User: The target is thioredoxin from Sporolactobacillus laevolacticus.

Target sequence: MKAIETTEQFQQLISSPKTIMVKFETNWCPDCKRLNMYIDDIIKDFDFEWYSNDRDQFPKLGEDYQVLGIPSLLAFKNGEKIAHLRADDQTPDDIRAYLNTIEA

Starting binder: SLYYRDPMDPRFLRDALYDFARENGISVREAASERYFREFRDYVYKKAYELGLGEEVMRMSRRERNRALERFRREFEQ

Folding the sequences together gives this model.
Amino acid sequence: MKAIETTEQFQQLISSPKTIMVKFETNWCPDCKRLNMYIDDIIKDFDFEWYSNDRDQFPKLGEDYQVLGIPSLLAFKNGEKIAHLRADDQTPDDIRAYLNTIEA
Amino acid sequence: SLYYRDPMDPRFLRDALYDFARENGISVREAASERYFREFRDYVYKKAYELGLGEEVMRMSRRERNRALERFRREFEQ
């Protein structure tokens, strides 16, 4: 999963007419570590582009999109947030259910 | 020397609370309040990670971690 490197890159990515998924996380977050153990097996079954965002590196992005907990899985399309899941206490089945609700 | 391997040990949490309060310029009582619960919890996670206790924290469920931190916080208010 490719990491967001600049806020300018982020703004360009989310302007896409295709759905862009962004995982908001930190390296010290225990729930993020747990999610990362299985999320790759899940996302391979869906046709989304995925990026990771370090909330500590870009705190304004988390603030702008109301990321109140980590990890959080946000969907963007045409410059707008179209879906938002706080994933700190979700099962793999919950993640699949969420992704099934999102327009590709 | 494994006594320090519990990231929810009250002695560790007390030290973290005092450090958190000092770093944020707030009283220890305010730092232990519900208002700062999320920030204090994140601080504990960062400190545990820095001490090499990240795996121990991850093995606890979110509910278990929150319950332990809430218990500590309430006991401090008494």

Model: However believable they seem, the structures and binding effects described here are all computed, not measured.

User: What does Tyr45→Arg do to the binder? The tyrosine rests against the target's Trp28 and Pro30.

Model: It is predicted to be harmful, so the starting sequence remains the working design. The mutant cannot be placed reliably on the target. A flat aromatic ring probably suits those two ring-bearing residues better than a flexible, charged chain.

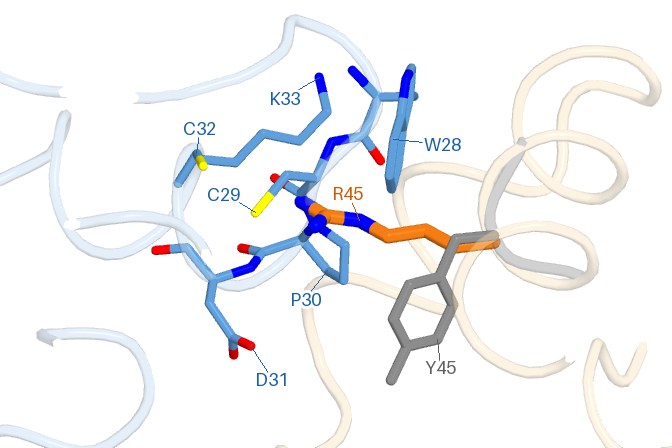
Tyr45→Arg is overlaid on the earlier pose near the target's Trp28 and Pro30, with the old side chain gray, the new one orange and target residues blue. Each close-up shows one of several predicted models, with close polar atoms joined by dashes; some don't hold up in repeat predictions, and the text doesn't count them.

User: The binder's Lys46 also lies against the target's Trp28. What about Lys46→Glu?

Model: This mutant ranks worse and is set aside. Its position on the target is uncertain, but glutamate may cover the tryptophan less well, and it brings negative charge near the target's Asp56.

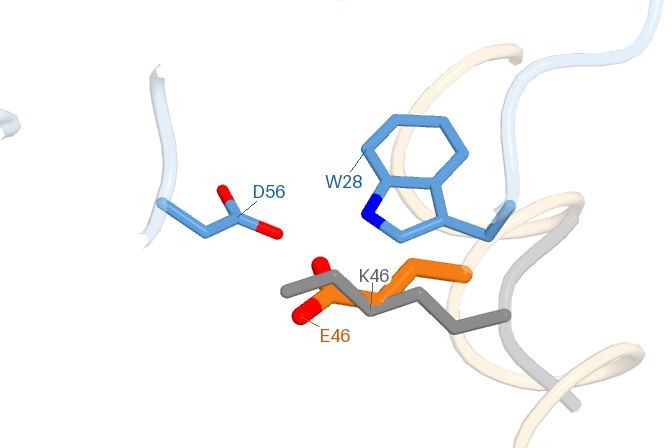
Lys46→Glu is shown with the target's Trp28 and Asp56.

User: And Lys46→Glu + Arg62→Leu? The binder's Arg62 forms a salt bridge with the target's Asp88, touches Asp89 and sits near the like-charged Arg86.

Model: The pair underperforms in silico and is dropped. No dependable binding arrangement emerges. Since Lys46→Glu is unfavorable alone, the leucine's own effect is unknown.

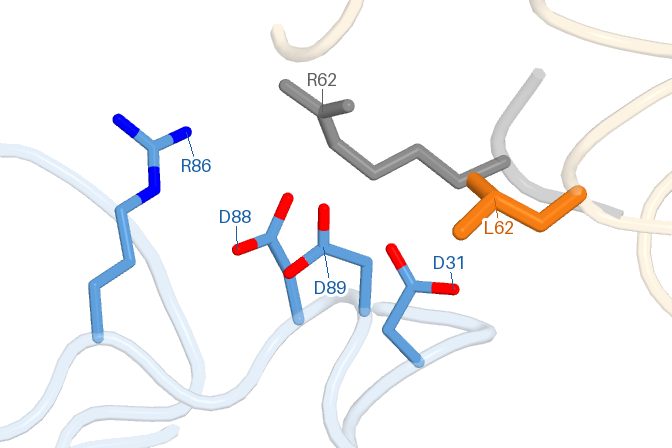
Arg62→Leu is shown with the target's Asp31, Arg86, Asp88 and Asp89.

User: How does Met58→Phe fare? This binder methionine touches the target's Lys33 and Met37, and its backbone hydrogen-bonds to Arg34.

Model: Predicted affinity rises, and Phe58 joins the working design. The ring lies across the target's Lys33, Arg34 and Met37, whose long chains likely offer a good nonpolar bed. Elsewhere, the binder's Lys46 gains a salt bridge to Asp56 and its Glu55 gains one to Lys33, while its Tyr49 loses touch with Lys33.

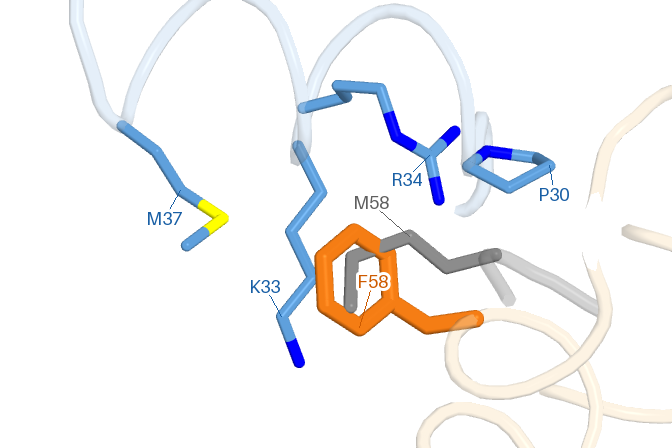
Met58→Phe is shown with the target's Pro30, Lys33, Arg34 and Met37.

User: The binder's Arg62 now forms salt bridges with the target's Asp31, Asp88 and Asp89. What happens with Arg62→Gln?

Model: The swap is predicted to be harmless but no improvement, so arginine stays. Glutamine hydrogen-bonds to Asp31 and Asp88, suggesting that this acidic patch does not require a positive partner here.

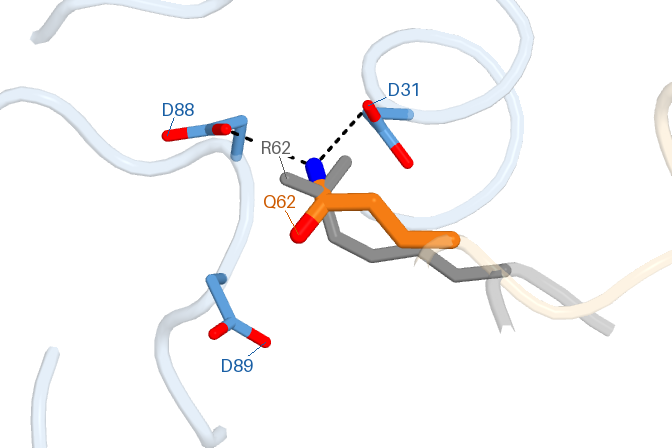
Arg62→Gln is shown with the target's Asp31, Asp88 and Asp89.

User: What about Phe58→Gln, replacing the binder's ring on the target's Lys33, Arg34 and Met37?

Model: The modelled interaction gets weaker, and Phe58 stays. The mutant has no trustworthy pose. Glutamine is about as long as the original methionine but polar, so nonpolar surface seems to be what matters.

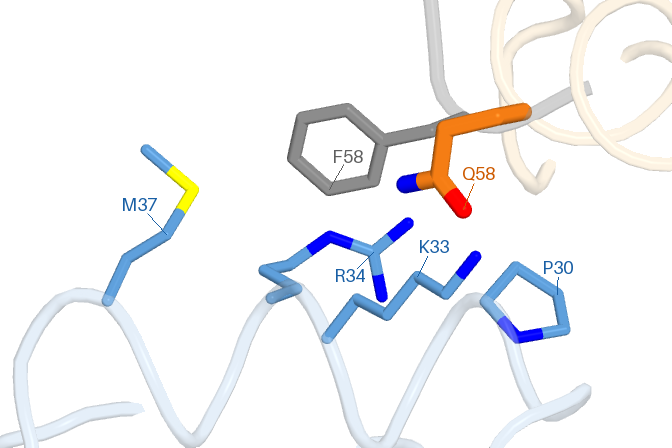
Phe58→Gln is shown with the target's Pro30, Lys33, Arg34 and Met37.

User: Next is Arg38→Met + Tyr49→Trp. The binder's Arg38 hydrogen-bonds to the backbone of the target's Leu68, near Arg86, and its Tyr49 touches Asn27 and Trp28.

Model: Together they rank worse, and neither is kept. The binder settles differently, with methionine against Leu68 and Arg86 and the new tryptophan against Trp28 alone. The lost hydrogen bond or the bulkier ring could be responsible.

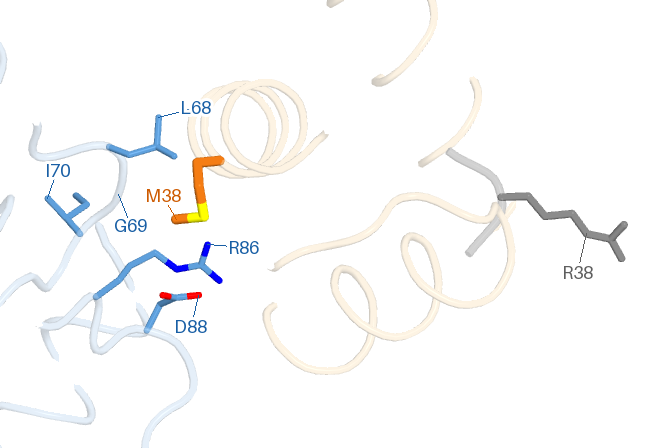
Arg38→Met is shown near the target's Leu68 and Arg86, with the old binder overlaid on the new pose.

User: And Glu55→Tyr, where the binder has a salt bridge to the target's Lys33?

Model: Predicted affinity falls, so Glu55 stays. The tyrosine finds no lasting partner. The binder's Met60 gains a backbone hydrogen bond to the target's Arg34, but that apparently cannot make up for the lost charge pair.

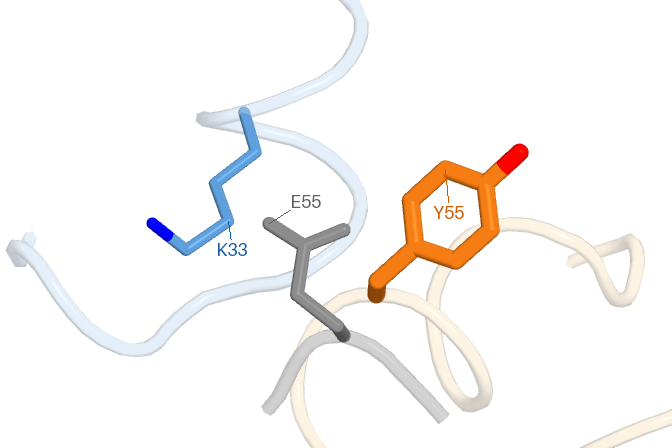
Glu55→Tyr is shown with the target's Lys33.

User: The binder's Arg65 rests on the target's Pro30 and pairs with Asp31, close to the positive Arg34. What does Arg65→Gln do?

Model: It ranks far worse and is discarded. Where the mutant would sit is unclear. The salt bridge and the long chain over Pro30 probably outweigh any repulsion from Arg34.

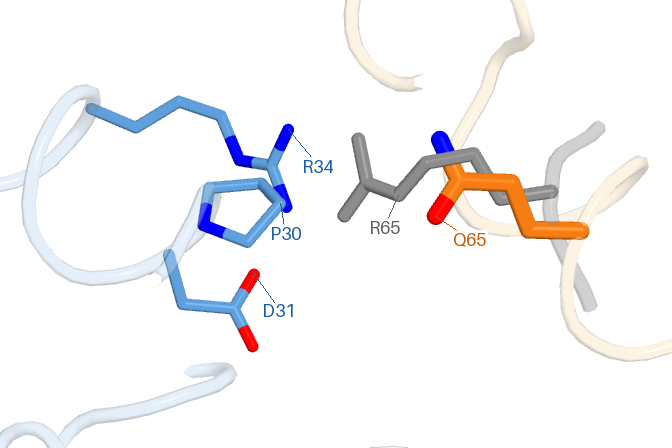
Arg65→Gln is shown with the target's Pro30, Asp31 and Arg34.

User: How about Glu55→Gln + Phe58→Glu? The binder's Glu55 pairs with the target's Lys33, and its Phe58 covers Lys33, Arg34 and Met37.

Model: The modelled interaction gets much weaker, so both are rejected. No reliable complex is found. Losing both a salt bridge and nonpolar cover is a plausible cause, though the effects cannot be separated.

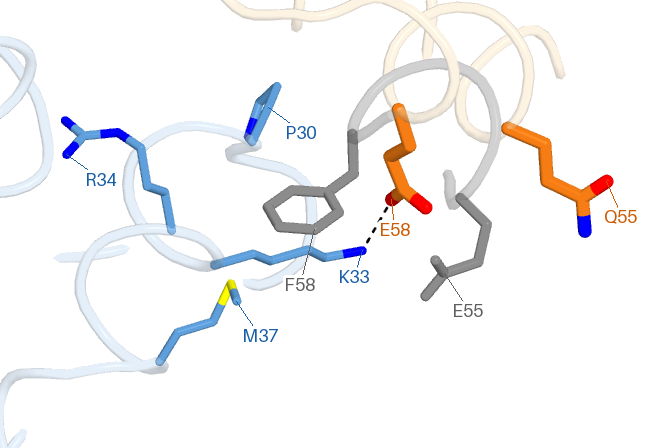
Glu55→Gln + Phe58→Glu is shown with the target's Pro30, Lys33, Arg34 and Met37.

User: What does Arg62→Tyr do, in place of the binder's salt bridges to the target's Asp31, Asp88 and Asp89?

Model: This mutant outperforms the working design in silico and takes its place. Tyrosine lies against the same aspartates and hydrogen-bonds to Asp88. Since glutamine hydrogen-bonds here without any gain, the ring's broad surface is the likely advantage.

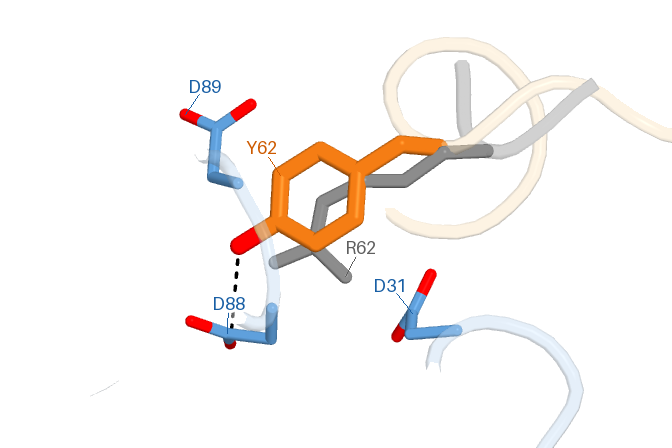
Arg62→Tyr is shown with the target's Asp31, Asp88 and Asp89.

User: And Arg38→Lys + Tyr62→Arg? The binder's Arg38 now leans on the target's Arg86, while its Tyr62 covers those aspartates.

Model: The pair is predicted to be harmful and is not kept. Lysine makes no consistent contact. Arg62 pairs with the target's Asp31 and Asp88 but sits near the like-charged Arg86, and the binder's Phe58 loses a backbone hydrogen bond to Arg34. Giving up the tyrosine probably costs something, so the lysine's share is unclear.

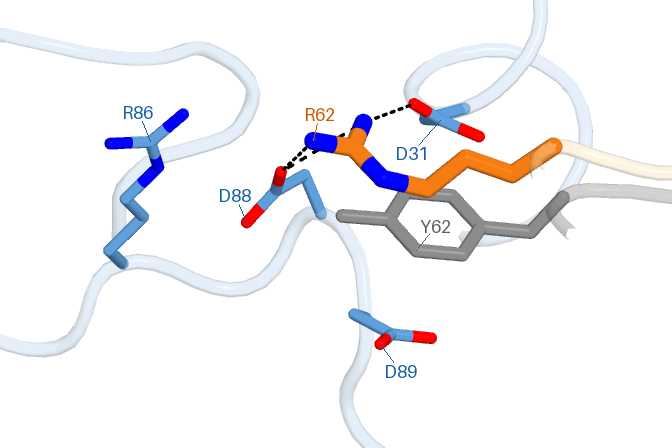
Tyr62→Arg is shown with the target's Asp31, Arg86, Asp88 and Asp89.

User: What about Ser27→Arg, in a binder loop with no regular contact with the target?

Model: Predicted affinity falls sharply, and serine stays. The mutant cannot be positioned with any certainty, and the contacts do not explain why. An effect on the binder's own fold is only a guess.

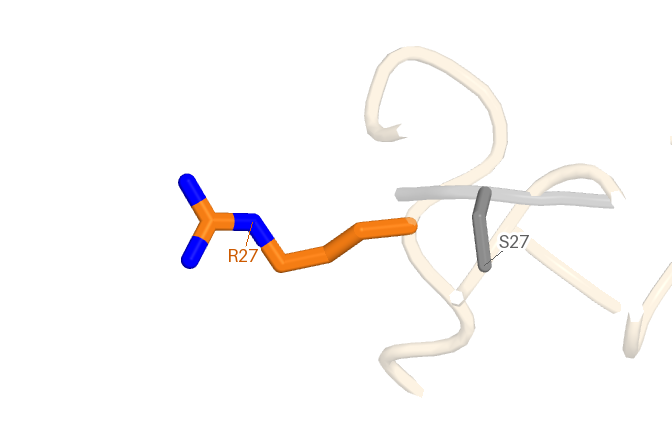
Ser27→Arg is overlaid on the earlier pose, with no target residue close enough to draw.

User: Next is Asp42→Tyr + Val57→Leu. The binder's Asp42 touches the target's Trp28 and forms a salt bridge with Arg55, and its Val57 touches Pro30.

Model: The pair is predicted to be helpful, and both enter the working design. Tyr42 gives up the salt bridge but lies against the target's Trp28, Gly69 and Ile70, hydrogen-bonding to the Ile70 backbone. Leu57 stays on Pro30. The binder's Arg38 also comes to rest on Leu68, and its Tyr45 reaches Cys29. A fuller fit against these loops may explain the gain, but neither swap can take sole credit.

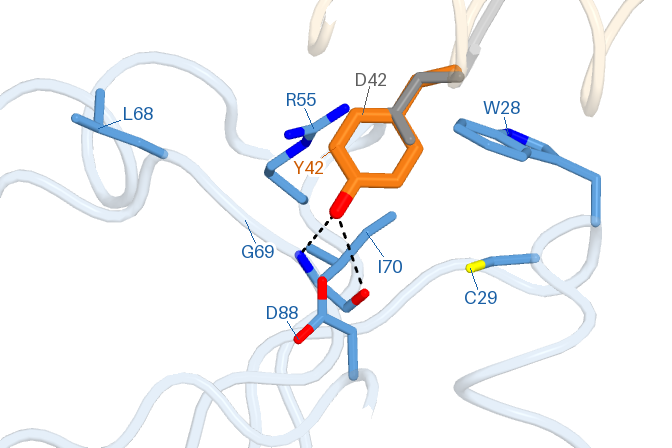
Asp42→Tyr is shown near the target's Trp28, Arg55, Gly69 and Ile70.

User: How does Tyr49→Asn fare? That binder tyrosine lies against the target's Trp28.

Model: It underperforms in silico, so Tyr49 stays. Asparagine still touches Trp28, and the binder's Arg38 regains its hydrogen bond to the Leu68 backbone. The small amide presumably covers the tryptophan less well than a ring.

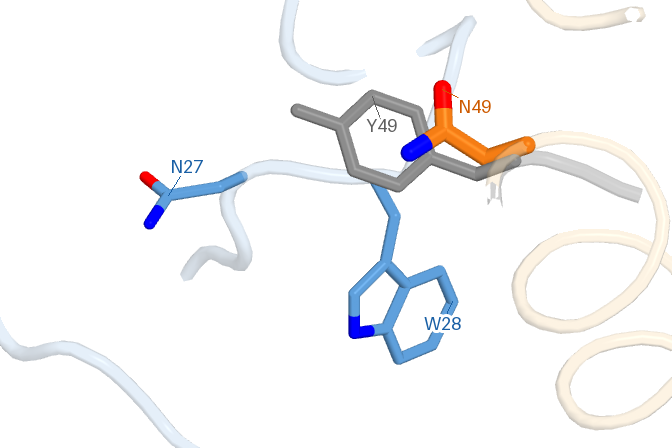
Tyr49→Asn is shown with the target's Asn27 and Trp28.

User: And Arg38→Pro? The binder's arginine rests on the target's Leu68, near Arg86.

Model: This mutant ranks far worse and is dropped. Proline only grazes Leu68. The binder's Tyr42 gains a hydrogen bond to the target's Asp56 but loses its Gly69 contact and its bond to the Ile70 backbone, and Tyr45 leaves Cys29. Proline probably distorts the helix carrying both tyrosines.

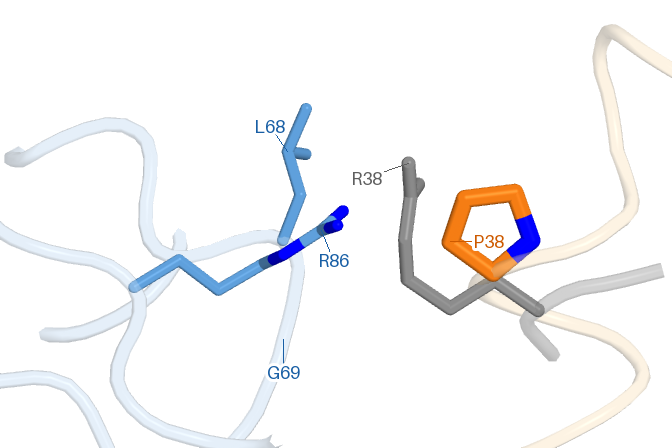
Arg38→Pro is shown with the target's Leu68, Gly69 and Arg86.

User: Which design is best overall?

Model: The one carrying Asp42→Tyr + Val57→Leu + Met58→Phe + Arg62→Tyr. It ranks far better than the start, and its interface is predicted with confidence.

Final binder: SLYYRDPMDPRFLRDALYDFARENGISVREAASERYFREFRYYVYKKAYELGLGEELFRMSYRERNRALERFRREFEQ

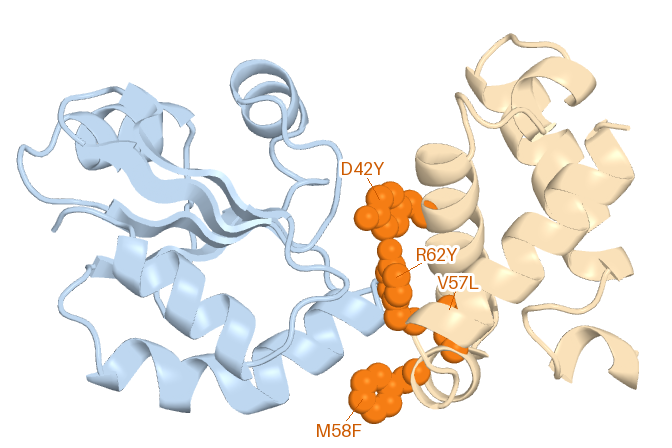
The whole final complex is shown with the target pale blue, the binder pale orange and the side chains that differ from the start as orange spheres.

User: What does this target want from a binder?

Model: The predictions favor aromatic and nonpolar cover around the target's Trp28 and Pro30, supplied by the binder's Tyr45 and Tyr49 and by Tyr42 and Leu57, which are supported only as a pair. They also favor a nonpolar ring at binder position 58, over the target's Lys33, Arg34 and Met37, and tyrosine at position 62, against the aspartates.

Charge appears useful at particular spots: the binder's Lys46 with the target's Asp56, Glu55 with Lys33, and Arg65 with Asp31. The binder's Arg38 is best left beside the target's Leu68.

The predictions argue against breaking those charge pairs, trading the rings at binder positions 45, 49 or 58 for polar side chains, putting proline at helical position 38, or placing arginine at loop position 27, even though it lies away from the interface.